# Side-chain swaps in an antibody against a LuxR family regulator

The target is a LuxR family transcriptional regulator from Pseudomonadota, possibly a single domain of it. The antibody Fv sits on two helical stretches and their adjoining loops.

Target sequence: MPRLTPTQIKVLRGVHSGLLNKQIAFDLGIAEATVKVHMTALMRKLNVRNRTQAAIVAQGLAIGGS

Starting antibody: VH: EVQLVQSGAEVKKPGESLKISCKGSGYTFPDDPTGWVRQMPGKGLEWMGMILAKYNTIRYSPSFQGQVTISADKSITTAYLQWSSLKASDTAMYYCARVRELDKAWIMDPWGQGTLVTVSS VL: DIVMTQTPLSSPVTLGQPASISCRSSQSLVLPMGHNILSWLQQRPGQPPRLLIYKASNRFSGVPDRFSGSGAGTDFTLKISRVEAEDVGVYYCMQTDGTPYTFGGGTKVEIK

The two are predicted to dock like this:
């Protein structure tokens, strides 16, 4: 299993919850550009091509508490 | 011109409630967070929290969680900072500031003129 | 929380001479893309703070070029190449790398 950073886990939780990048940025207190960088890195680590695939993986990893 | 205009100075007694305001203009107010910063007399700056009015989402500094309420009214482009029961230690200058993205970083610009709150017996 | 430590506390300077202010963060402020999310603010007497420098070294619009920022990671410096009377005030570093946002304790620049 790929090891995500704490920030990457928080971004992935936001994706799983259906939040927009701006909403994730606000929740973390970081620029939206920074969220995009974390998104790219976490998608590479999870070997997924898009947000929908990332959300599905998050559900299987119990990131959103499922 | 981008501006943040705050409500006027307040003189209060301990135990009273208070709601101060920060009206933003010259930008799309709901799209950028509005932050609140405390400056106690003769002291430095302390970030209290911020609100993103578009989604009505709020982040508090842990030091201020439960001590104040941050809110906004999008229809009049106004953010608020509110106490249910003031203490003498709440005596301070309170600033609001626009939080926005500049060149891939969040900055605070501009700042309101400040609201002086004096709480004394 | 990221602790921001400023030195000196006070910087009395002869008019026209340089001033240098140091800021140290308790953890690195660098983003994955190499950006340092560190700002410098100026607060003139009786006025609200205003932005001088963002991303450690970028001068904000309308800020005179006698102000410059440098540093990376945990160590940052604000320099005023020739202090003018209008530069009197308190200077703060601030990080927006993550919440809660935190400020240095401030450095008072004054003319001696």
């Amino acid at each position: 299993m790929p090891r995500l950073t704490p920030t990457q886990i928080k971004v992935l939780r936001g994706v799983h919850s259906g939040l927009l990048n701006k909403q994730i940025a606000f929740d973390l207190g970081i620029a939206e550009a920074t969220v995009k960088v974390h998104m790219t890195a976490l998608m590479r680590k999870l070997n997924v091509r898009n947000r929908t695939q990332a959300a599905i993986v998050a559900q299987g990893l119990a990131i959103g508490g499922s | 011109e981008v501006q943040l205009v705050q409500s006027g100075a307040e003189v209060k007694k301990p135990g009273e409630s208070l709601k101060i305001s920060c009206k933003g203009s010259g930008y799309t107010f709901p799209d950028d967070p509005t932050g609140w910063v405390r400056q106690m007399p003769g002291k430095g700056l302390e970030w209290m929290g911020m609100i993103l009015a578009k989604y009505n989402t709020i982040r508090y500094s842990p030091s201020f969680q439960g001590q104040v309420t941050i809110s906004a009214d999008k229809s009049i482009t106004t953010a608020y900072l509110q106490w249910s029961s003031l203490k003498a230690s709440d005596t301070a200058m309170y600033y609001c500031a626009r939080v926005r993205e500049l060149d891939k970083a969040w900055i605070m610009d501009p700042w309101g003129q400040g609201t002086l709150v004096t709480v004394s017996s | 929380d990221i602790v921001m430590t400023q030195t000196p506390l006070s910087s009395p300077v002869t008019l026209g001479q340089p001033a240098s202010i140091s800021c140290r963060s308790s953890q690195s402020l660098v983003l994955p893309m190499g950006h340092n999310i560190l700002s410098w603010l100026q607060q003139r007497p009786g006025q609200p703070p205003r932005l001088l420098i963002y991303k450690a070294s970028n001068r904000f619009s309308g800020v005179p070029d006698r102000f410059s920022g440098s540093g990376a990671g945990t160590d940052f410096t604000l320099k005023i190449s020739r202090v003018e009377a209008e530069d009197v005030g308190v200077y703060y570093c601030m990080q927006t790398d993550g919440t809660p946002y935190t400020f240095g304790g401030g450095t008072k620049v004054e003319i001696k």

All structures and binding outcomes here are computed, with no measurements behind them. HC and LC mark the antibody's heavy and light chains, and numbering runs sequentially along each chain. Each trial modifies the running best, beginning with the starting antibody.

## Trial 1: HC Thr57Arg

HC Thr57Arg gives a better predicted binder and is carried forward. In CDR-H2, threonine touches only target Phe26. Arginine keeps that contact, reaches target Gln23 and forms a salt bridge with Asp27. Its length and positive charge probably suit this acidic spot on the helix.

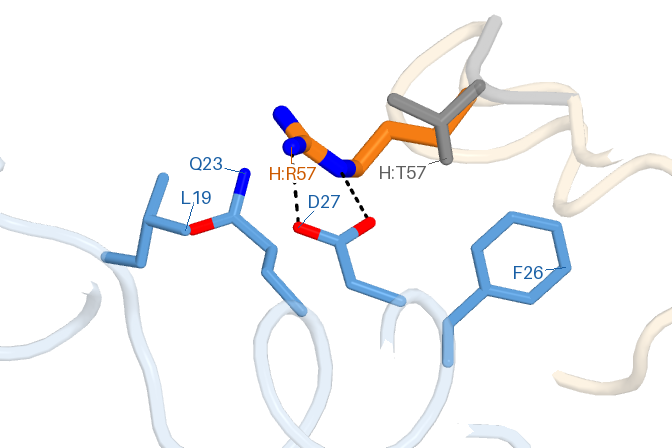
HC Thr57Arg, with the old side chain gray, the new one orange, and target Leu19, Gln23, Phe26 and Asp27 blue. Throughout, dashed lines are the polar contacts of just the one model drawn; the text counts only contacts that most of the models share.

## Trial 2: HC Ile51Tyr and HC Glu101Val

Pairing HC Ile51Tyr with Glu101Val brings a large predicted loss. Beforehand, the isoleucine grazes target Phe26, while the CDR-H3 glutamate rests against target Ala31 and hydrogen-bonds to the Glu32 backbone. Valine's side chain cannot form that bond, but the variant cannot be placed reliably, so the cause is uncertain.

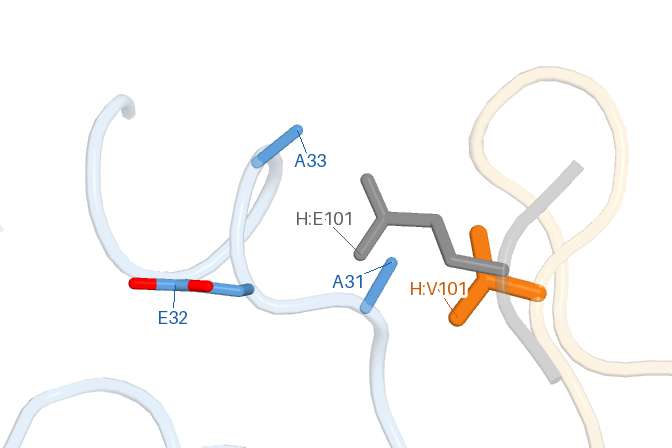
HC Glu101Val beside target Ala31, Glu32 and Ala33.

## Trial 3: LC Leu31Asp and LC Thr99Ala

With LC Leu31Asp and Thr99Ala, the design is expected to be a much stronger binder, and both swaps stay. In CDR-L3, threonine only skims target Asp27, Leu28 and Gly29, whereas alanine makes a backbone-to-backbone hydrogen bond with Leu28. A smaller side chain may let the main chains approach.

In CDR-L1, aspartate largely gives up leucine's contact with target Thr34, but LC Pro32 picks it up and LC Met33 gains target Ala33. Packing against target Asp27 passes from HC Arg59 to HC Arg57. Neither swap can be credited alone.

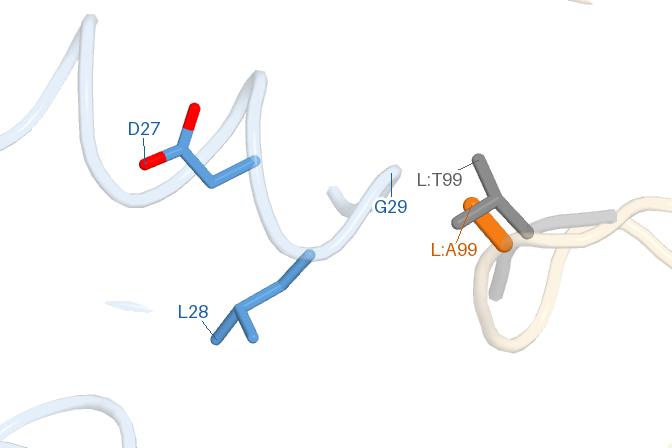
LC Thr99Ala beside target Asp27, Leu28 and Gly29.

## Trial 4: HC Arg57Phe and HC Arg59Met

HC Arg57Phe with Arg59Met makes a far poorer predicted binder. Both new side chains still lie against target Phe26, but the salt bridge to Asp27 and the hydrogen bond to its backbone disappear. HC Asp31 also loses its backbone bond to target Lys22, and HC Tyr55 leaves target Leu20 and Gln23. Nonpolar contact seems a poor substitute for the arginines' polar links.

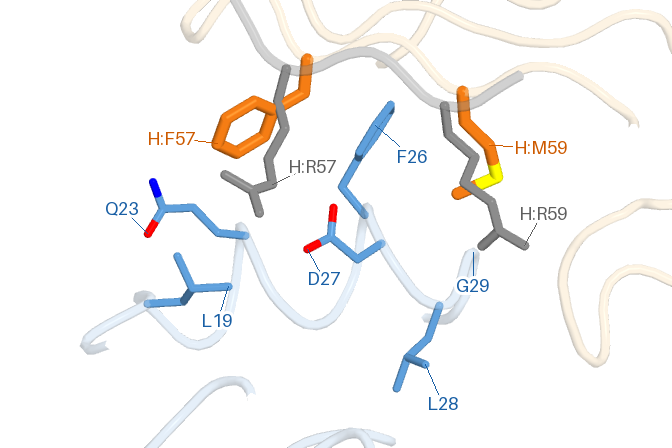
HC Arg57Phe and Arg59Met near target Gln23, Phe26 and Asp27.

## Trial 5: HC Trp106Val and LC Thr96Gln

HC Trp106Val and LC Thr96Gln yield a predicted gain and join the running best. The CDR-H3 tryptophan spans target Ala25, Phe26, Gly29, Ile30 and Ala31, while valine keeps only Ile30 and Ala31. LC position 96 brushes target Gly29 either way, and HC Leu52 gains target Lys22. Removing bulk may help neighboring loops settle, though the contacts do not clearly explain the gain.

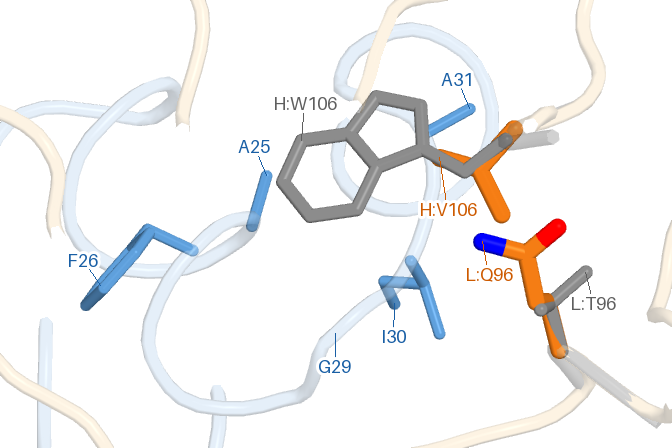
HC Trp106Val and LC Thr96Gln with target Ala25, Phe26, Gly29, Ile30 and Ala31.

## Trial 6: LC Pro32Val and LC Gln96Val

LC Pro32Val plus Gln96Val leaves predicted binding about the same, so neither is kept. At LC position 32, valine retains proline's contacts with target Val37 and His38 but drops Thr34. At LC position 96, contact with target Gly29 stays faint.

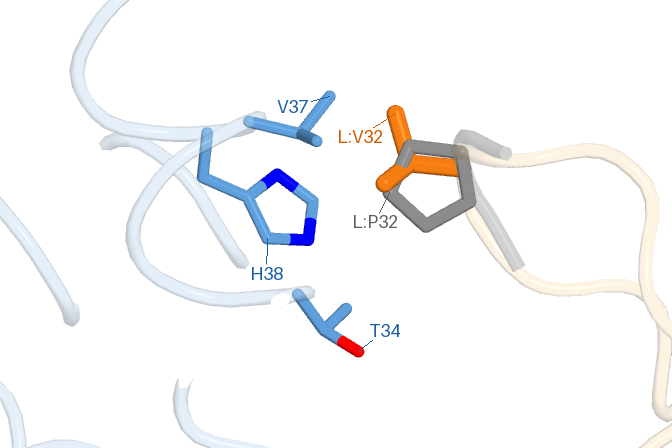
LC Pro32Val beside target Thr34, Val37 and His38.

## Trial 7: LC Gln96His

On its own, LC Gln96His makes no clear difference to predicted binding. Histidine, like glutamine, hardly reaches target Gly29, which suggests that this CDR-L3 side chain contributes little directly.

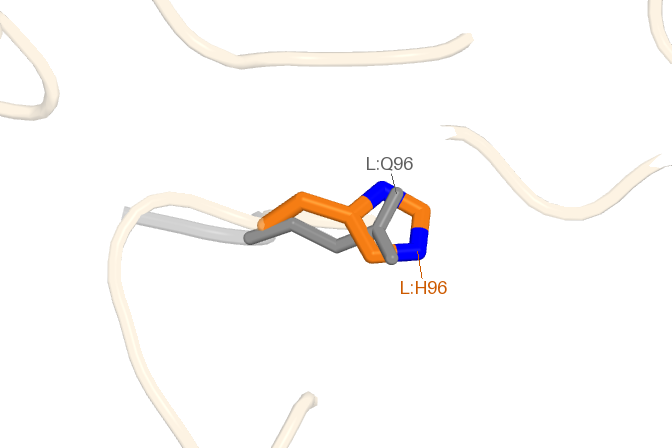
LC Gln96His, with no target residue near enough to draw.

## Trial 8: HC Pro33Trp and HC Glu101Met

The variant carrying HC Pro33Trp and Glu101Met is expected to be a much weaker binder. Tryptophan may crowd the place where the CDR-H1 proline meets target Phe26, and methionine lacks glutamate's oxygens for bonding to the target Glu32 backbone. Both ideas are tentative, since no dependable model of this complex emerges.

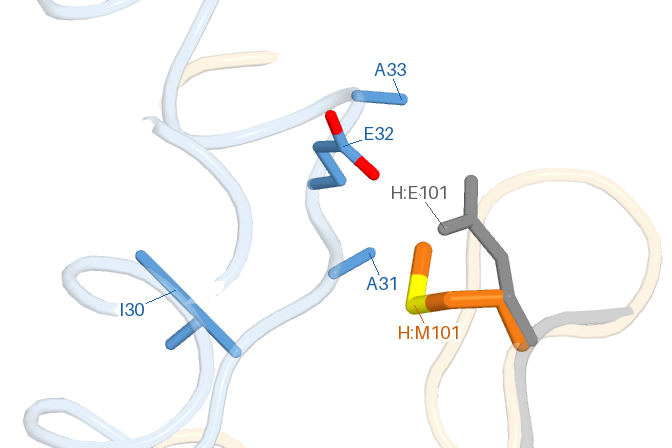
HC Glu101Met laid onto the earlier design's pose, with target Ile30, Ala31, Glu32 and Ala33.

## Trial 9: HC Thr34Ile and LC Pro32Val

Predicted binding holds level with HC Thr34Ile and LC Pro32Val. Neither residue at HC position 34 has a lasting contact with the target. The LC valine, compact and nonpolar like proline, still meets target Val37 and His38.

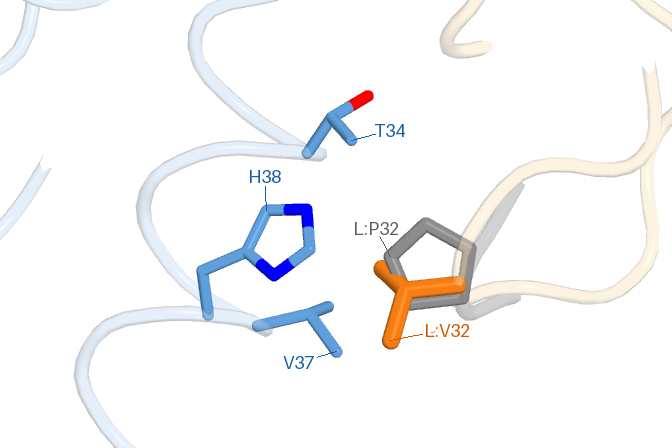
LC Pro32Val with target Thr34, Val37 and His38.

## Trial 10: HC Leu52Phe and LC Asp31Tyr

Combining HC Leu52Phe and LC Asp31Tyr produces a predicted loss. Phenylalanine touches target Lys22 and Phe26 as leucine does, and tyrosine adds packing against target Ile30 and Thr34. However, HC Asp31 loses its bond to target Lys22, HC Arg57 its packing against target Asp27, and LC Pro32 its contact with target Thr34. The larger rings may displace their neighbors.

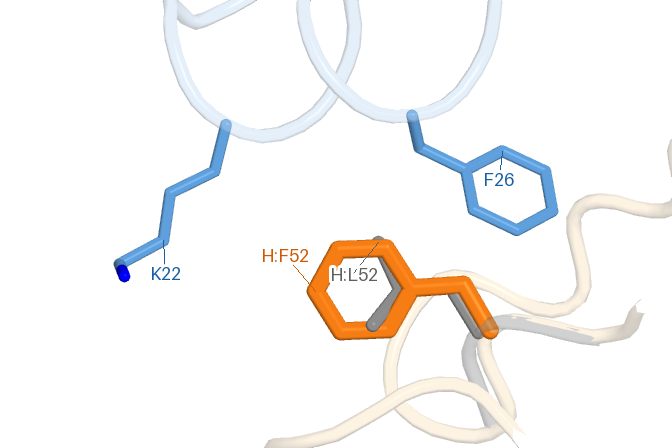
HC Leu52Phe beside target Lys22 and Phe26.

## Trial 11: HC Asn56Ser and LC Pro32Val

HC Asn56Ser with LC Pro32Val gives a comparable predicted binder. Although it lies in CDR-H2, position 56 does not steadily engage the target as either residue. The LC valine again sheds target Thr34 at no apparent cost.

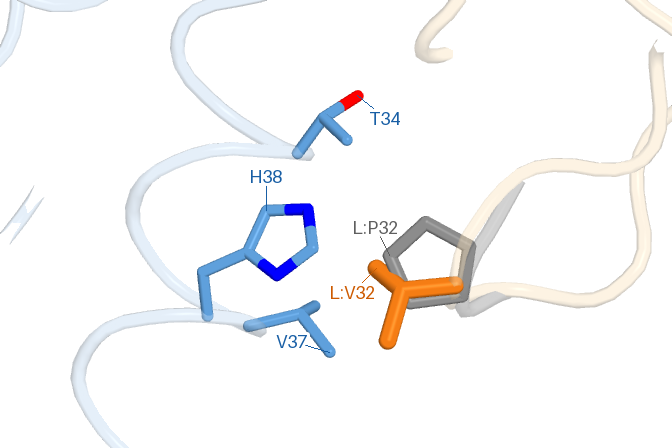
LC Pro32Val near target Thr34, Val37 and His38.

## Trial 12: HC Arg57Tyr and LC Met33Leu

A large predicted loss follows HC Arg57Tyr and LC Met33Leu. Tyrosine hydrogen-bonds to target Gln23 and stays against Phe26, but gives up Leu19 and the Asp27 salt bridge. The LC leucine keeps target Val37 while losing Ala33 and Thr34, and HC Leu52 leaves target Lys22. The missing charge is a plausible cause, though this pair cannot establish it.

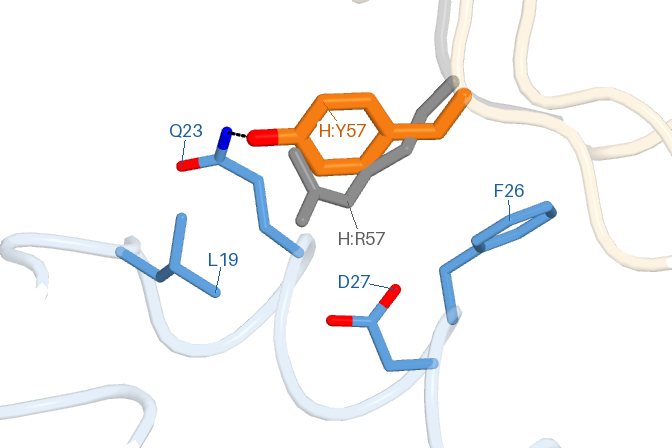
HC Arg57Tyr beside target Leu19, Gln23, Phe26 and Asp27.

## Trial 13: HC Arg57Tyr and HC Glu101Lys

HC Arg57Tyr together with Glu101Lys is a far poorer predicted binder. The salt bridge is again absent, and lysine finds no stable partner where glutamate holds target Ala31 and the Glu32 backbone. Lysine cannot accept a hydrogen bond as glutamate can, which may add to the damage. HC Asp31 also loses its bond to target Lys22.

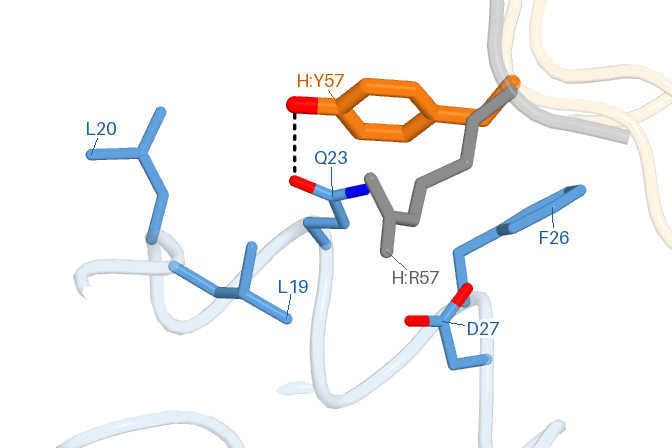
HC Arg57Tyr with target Leu19, Leu20, Gln23, Phe26 and Asp27.

## Trial 14: LC Pro32Val and LC Asp97Tyr

LC Pro32Val and Asp97Tyr bring neither a predicted gain nor a loss. Valine behaves as before. In CDR-L3, tyrosine only grazes target Ile30, just as aspartate does, so the added ring appears to go unused.

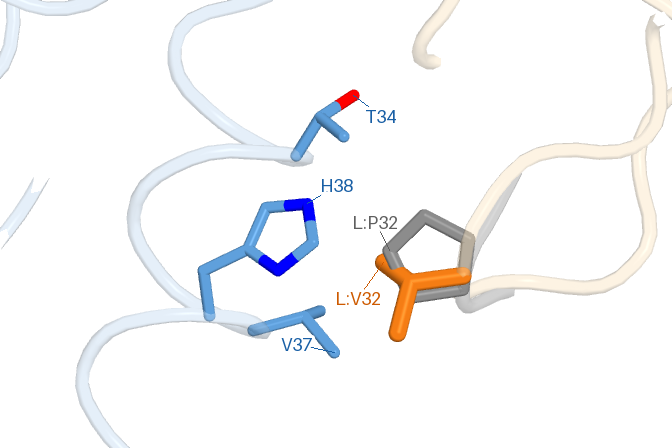
LC Pro32Val alongside target Thr34, Val37 and His38.

## Trial 15: LC Met33Leu

With LC Met33Leu alone, the design is expected to bind about as well as the running best. The shorter, branched leucine keeps target Val37 and loses Ala33 and Thr34, so those contacts look dispensable. This points to HC Arg57Tyr as the main source of the loss in trial 12.

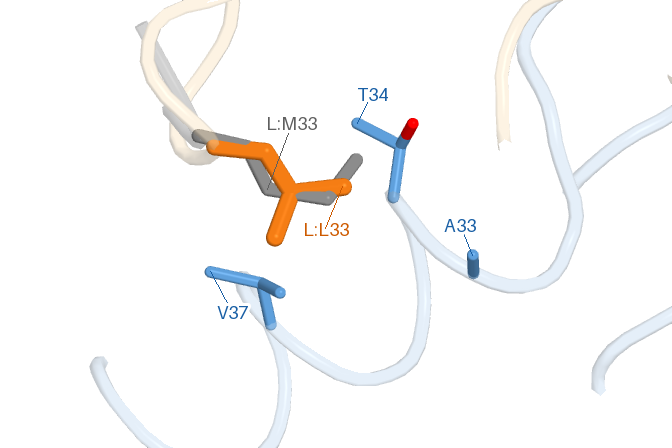
LC Met33Leu beside target Ala33, Thr34 and Val37.

## Trial 16: HC Leu52Asn and HC Glu101Tyr

HC Leu52Asn with Glu101Tyr is expected to be a weaker binder. Asparagine keeps target Phe26 but loses Lys22, while tyrosine preserves the target Ala31 contact and the Glu32 backbone bond. HC Asp31's bond to target Lys22 and HC Arg57's packing against target Asp27 both lapse. The preserved bond may explain why this loss is milder than in the other trials at HC position 101.

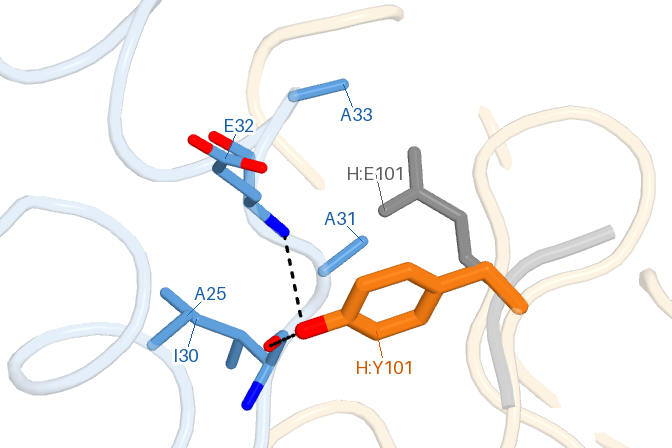
HC Glu101Tyr near target Ile30, Ala31, Glu32 and Ala33.

## Trial 17: HC Met50Leu and HC Tyr55Leu

HC Met50Leu and Tyr55Leu result in a predicted loss. Within CDR-H2, Leu50 still meets target Phe26, but Leu55 holds only target Gln23, apparently lacking tyrosine's reach to Leu20. Farther away, HC Glu101 loses its bond to the target Glu32 backbone. Either lost contact could matter.

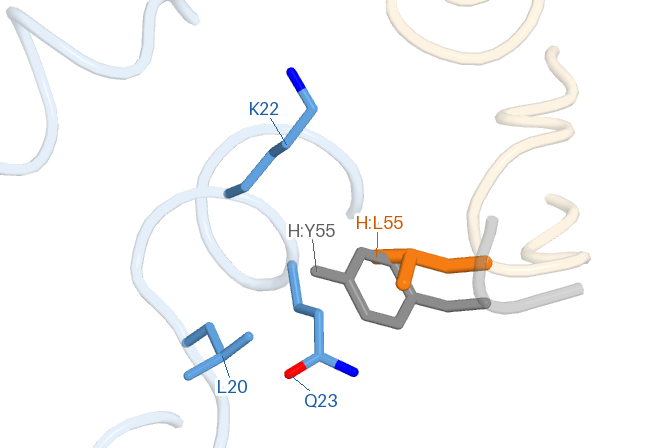
HC Tyr55Leu beside target Leu20, Lys22 and Gln23.

## Trial 18: HC Met50Tyr and LC Asp97Trp

After HC Met50Tyr and LC Asp97Trp, predicted binding is essentially unchanged. Tyrosine keeps the contact with target Phe26 and adds a hydrogen bond to its backbone, while tryptophan merely brushes target Thr7 and Ile30. The extra bond may only repay the cost of taking polar groups out of water.

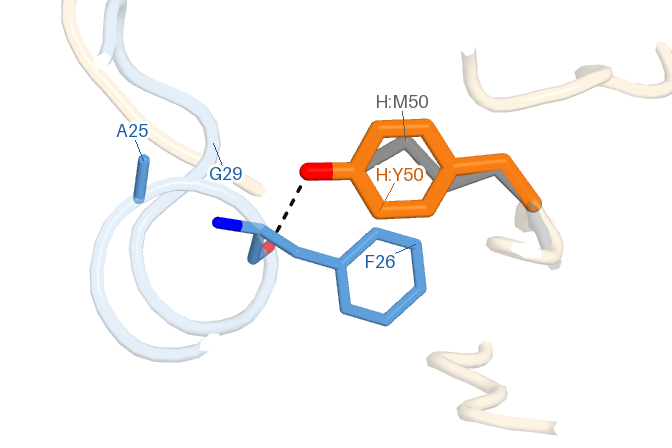
HC Met50Tyr beside target Ala25, Phe26 and Gly29.

## The final design and what the target favors

The overall best comes from trial 5 and is a far better predicted binder than the start, with a confidently modelled interface. It carries HC Thr57Arg and Trp106Val, plus LC Leu31Asp, Thr96Gln and Thr99Ala.

Final antibody: VH: EVQLVQSGAEVKKPGESLKISCKGSGYTFPDDPTGWVRQMPGKGLEWMGMILAKYNRIRYSPSFQGQVTISADKSITTAYLQWSSLKASDTAMYYCARVRELDKAVIMDPWGQGTLVTVSS VL: DIVMTQTPLSSPVTLGQPASISCRSSQSLVDPMGHNILSWLQQRPGQPPRLLIYKASNRFSGVPDRFSGSGAGTDFTLKISRVEAEDVGVYYCMQQDGAPYTFGGGTKVEIK

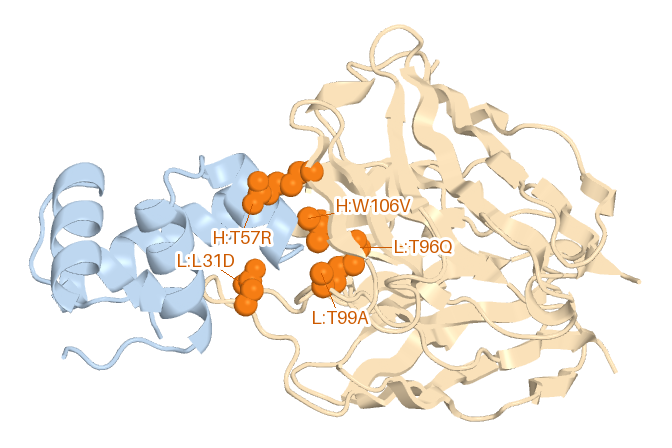
The final complex, with the target pale blue, the antibody pale orange and side chains that differ from the start as orange spheres.

The predictions most clearly favor a long, positive side chain at HC position 57, where arginine pairs with target Asp27. Nearby, HC Pro33, Met50, Leu52 and Arg59 surround target Phe26, and HC Tyr55 reaches target Leu20. On the evidence of paired swaps, they also favor a side chain at HC position 101 that can bond to the target Glu32 backbone, and modest bulk along the target loop and the next helix: HC Val106, LC Ala99 and LC Asp31.

LC positions 32 and 33 accept the nonpolar alternatives tried against target Val37, and LC positions 96 and 97 tolerate varied chemistry. The predictions argue against uncharged rings at HC position 57, nonpolar or positive residues at HC position 101, and added bulk that costs neighboring residues their contacts.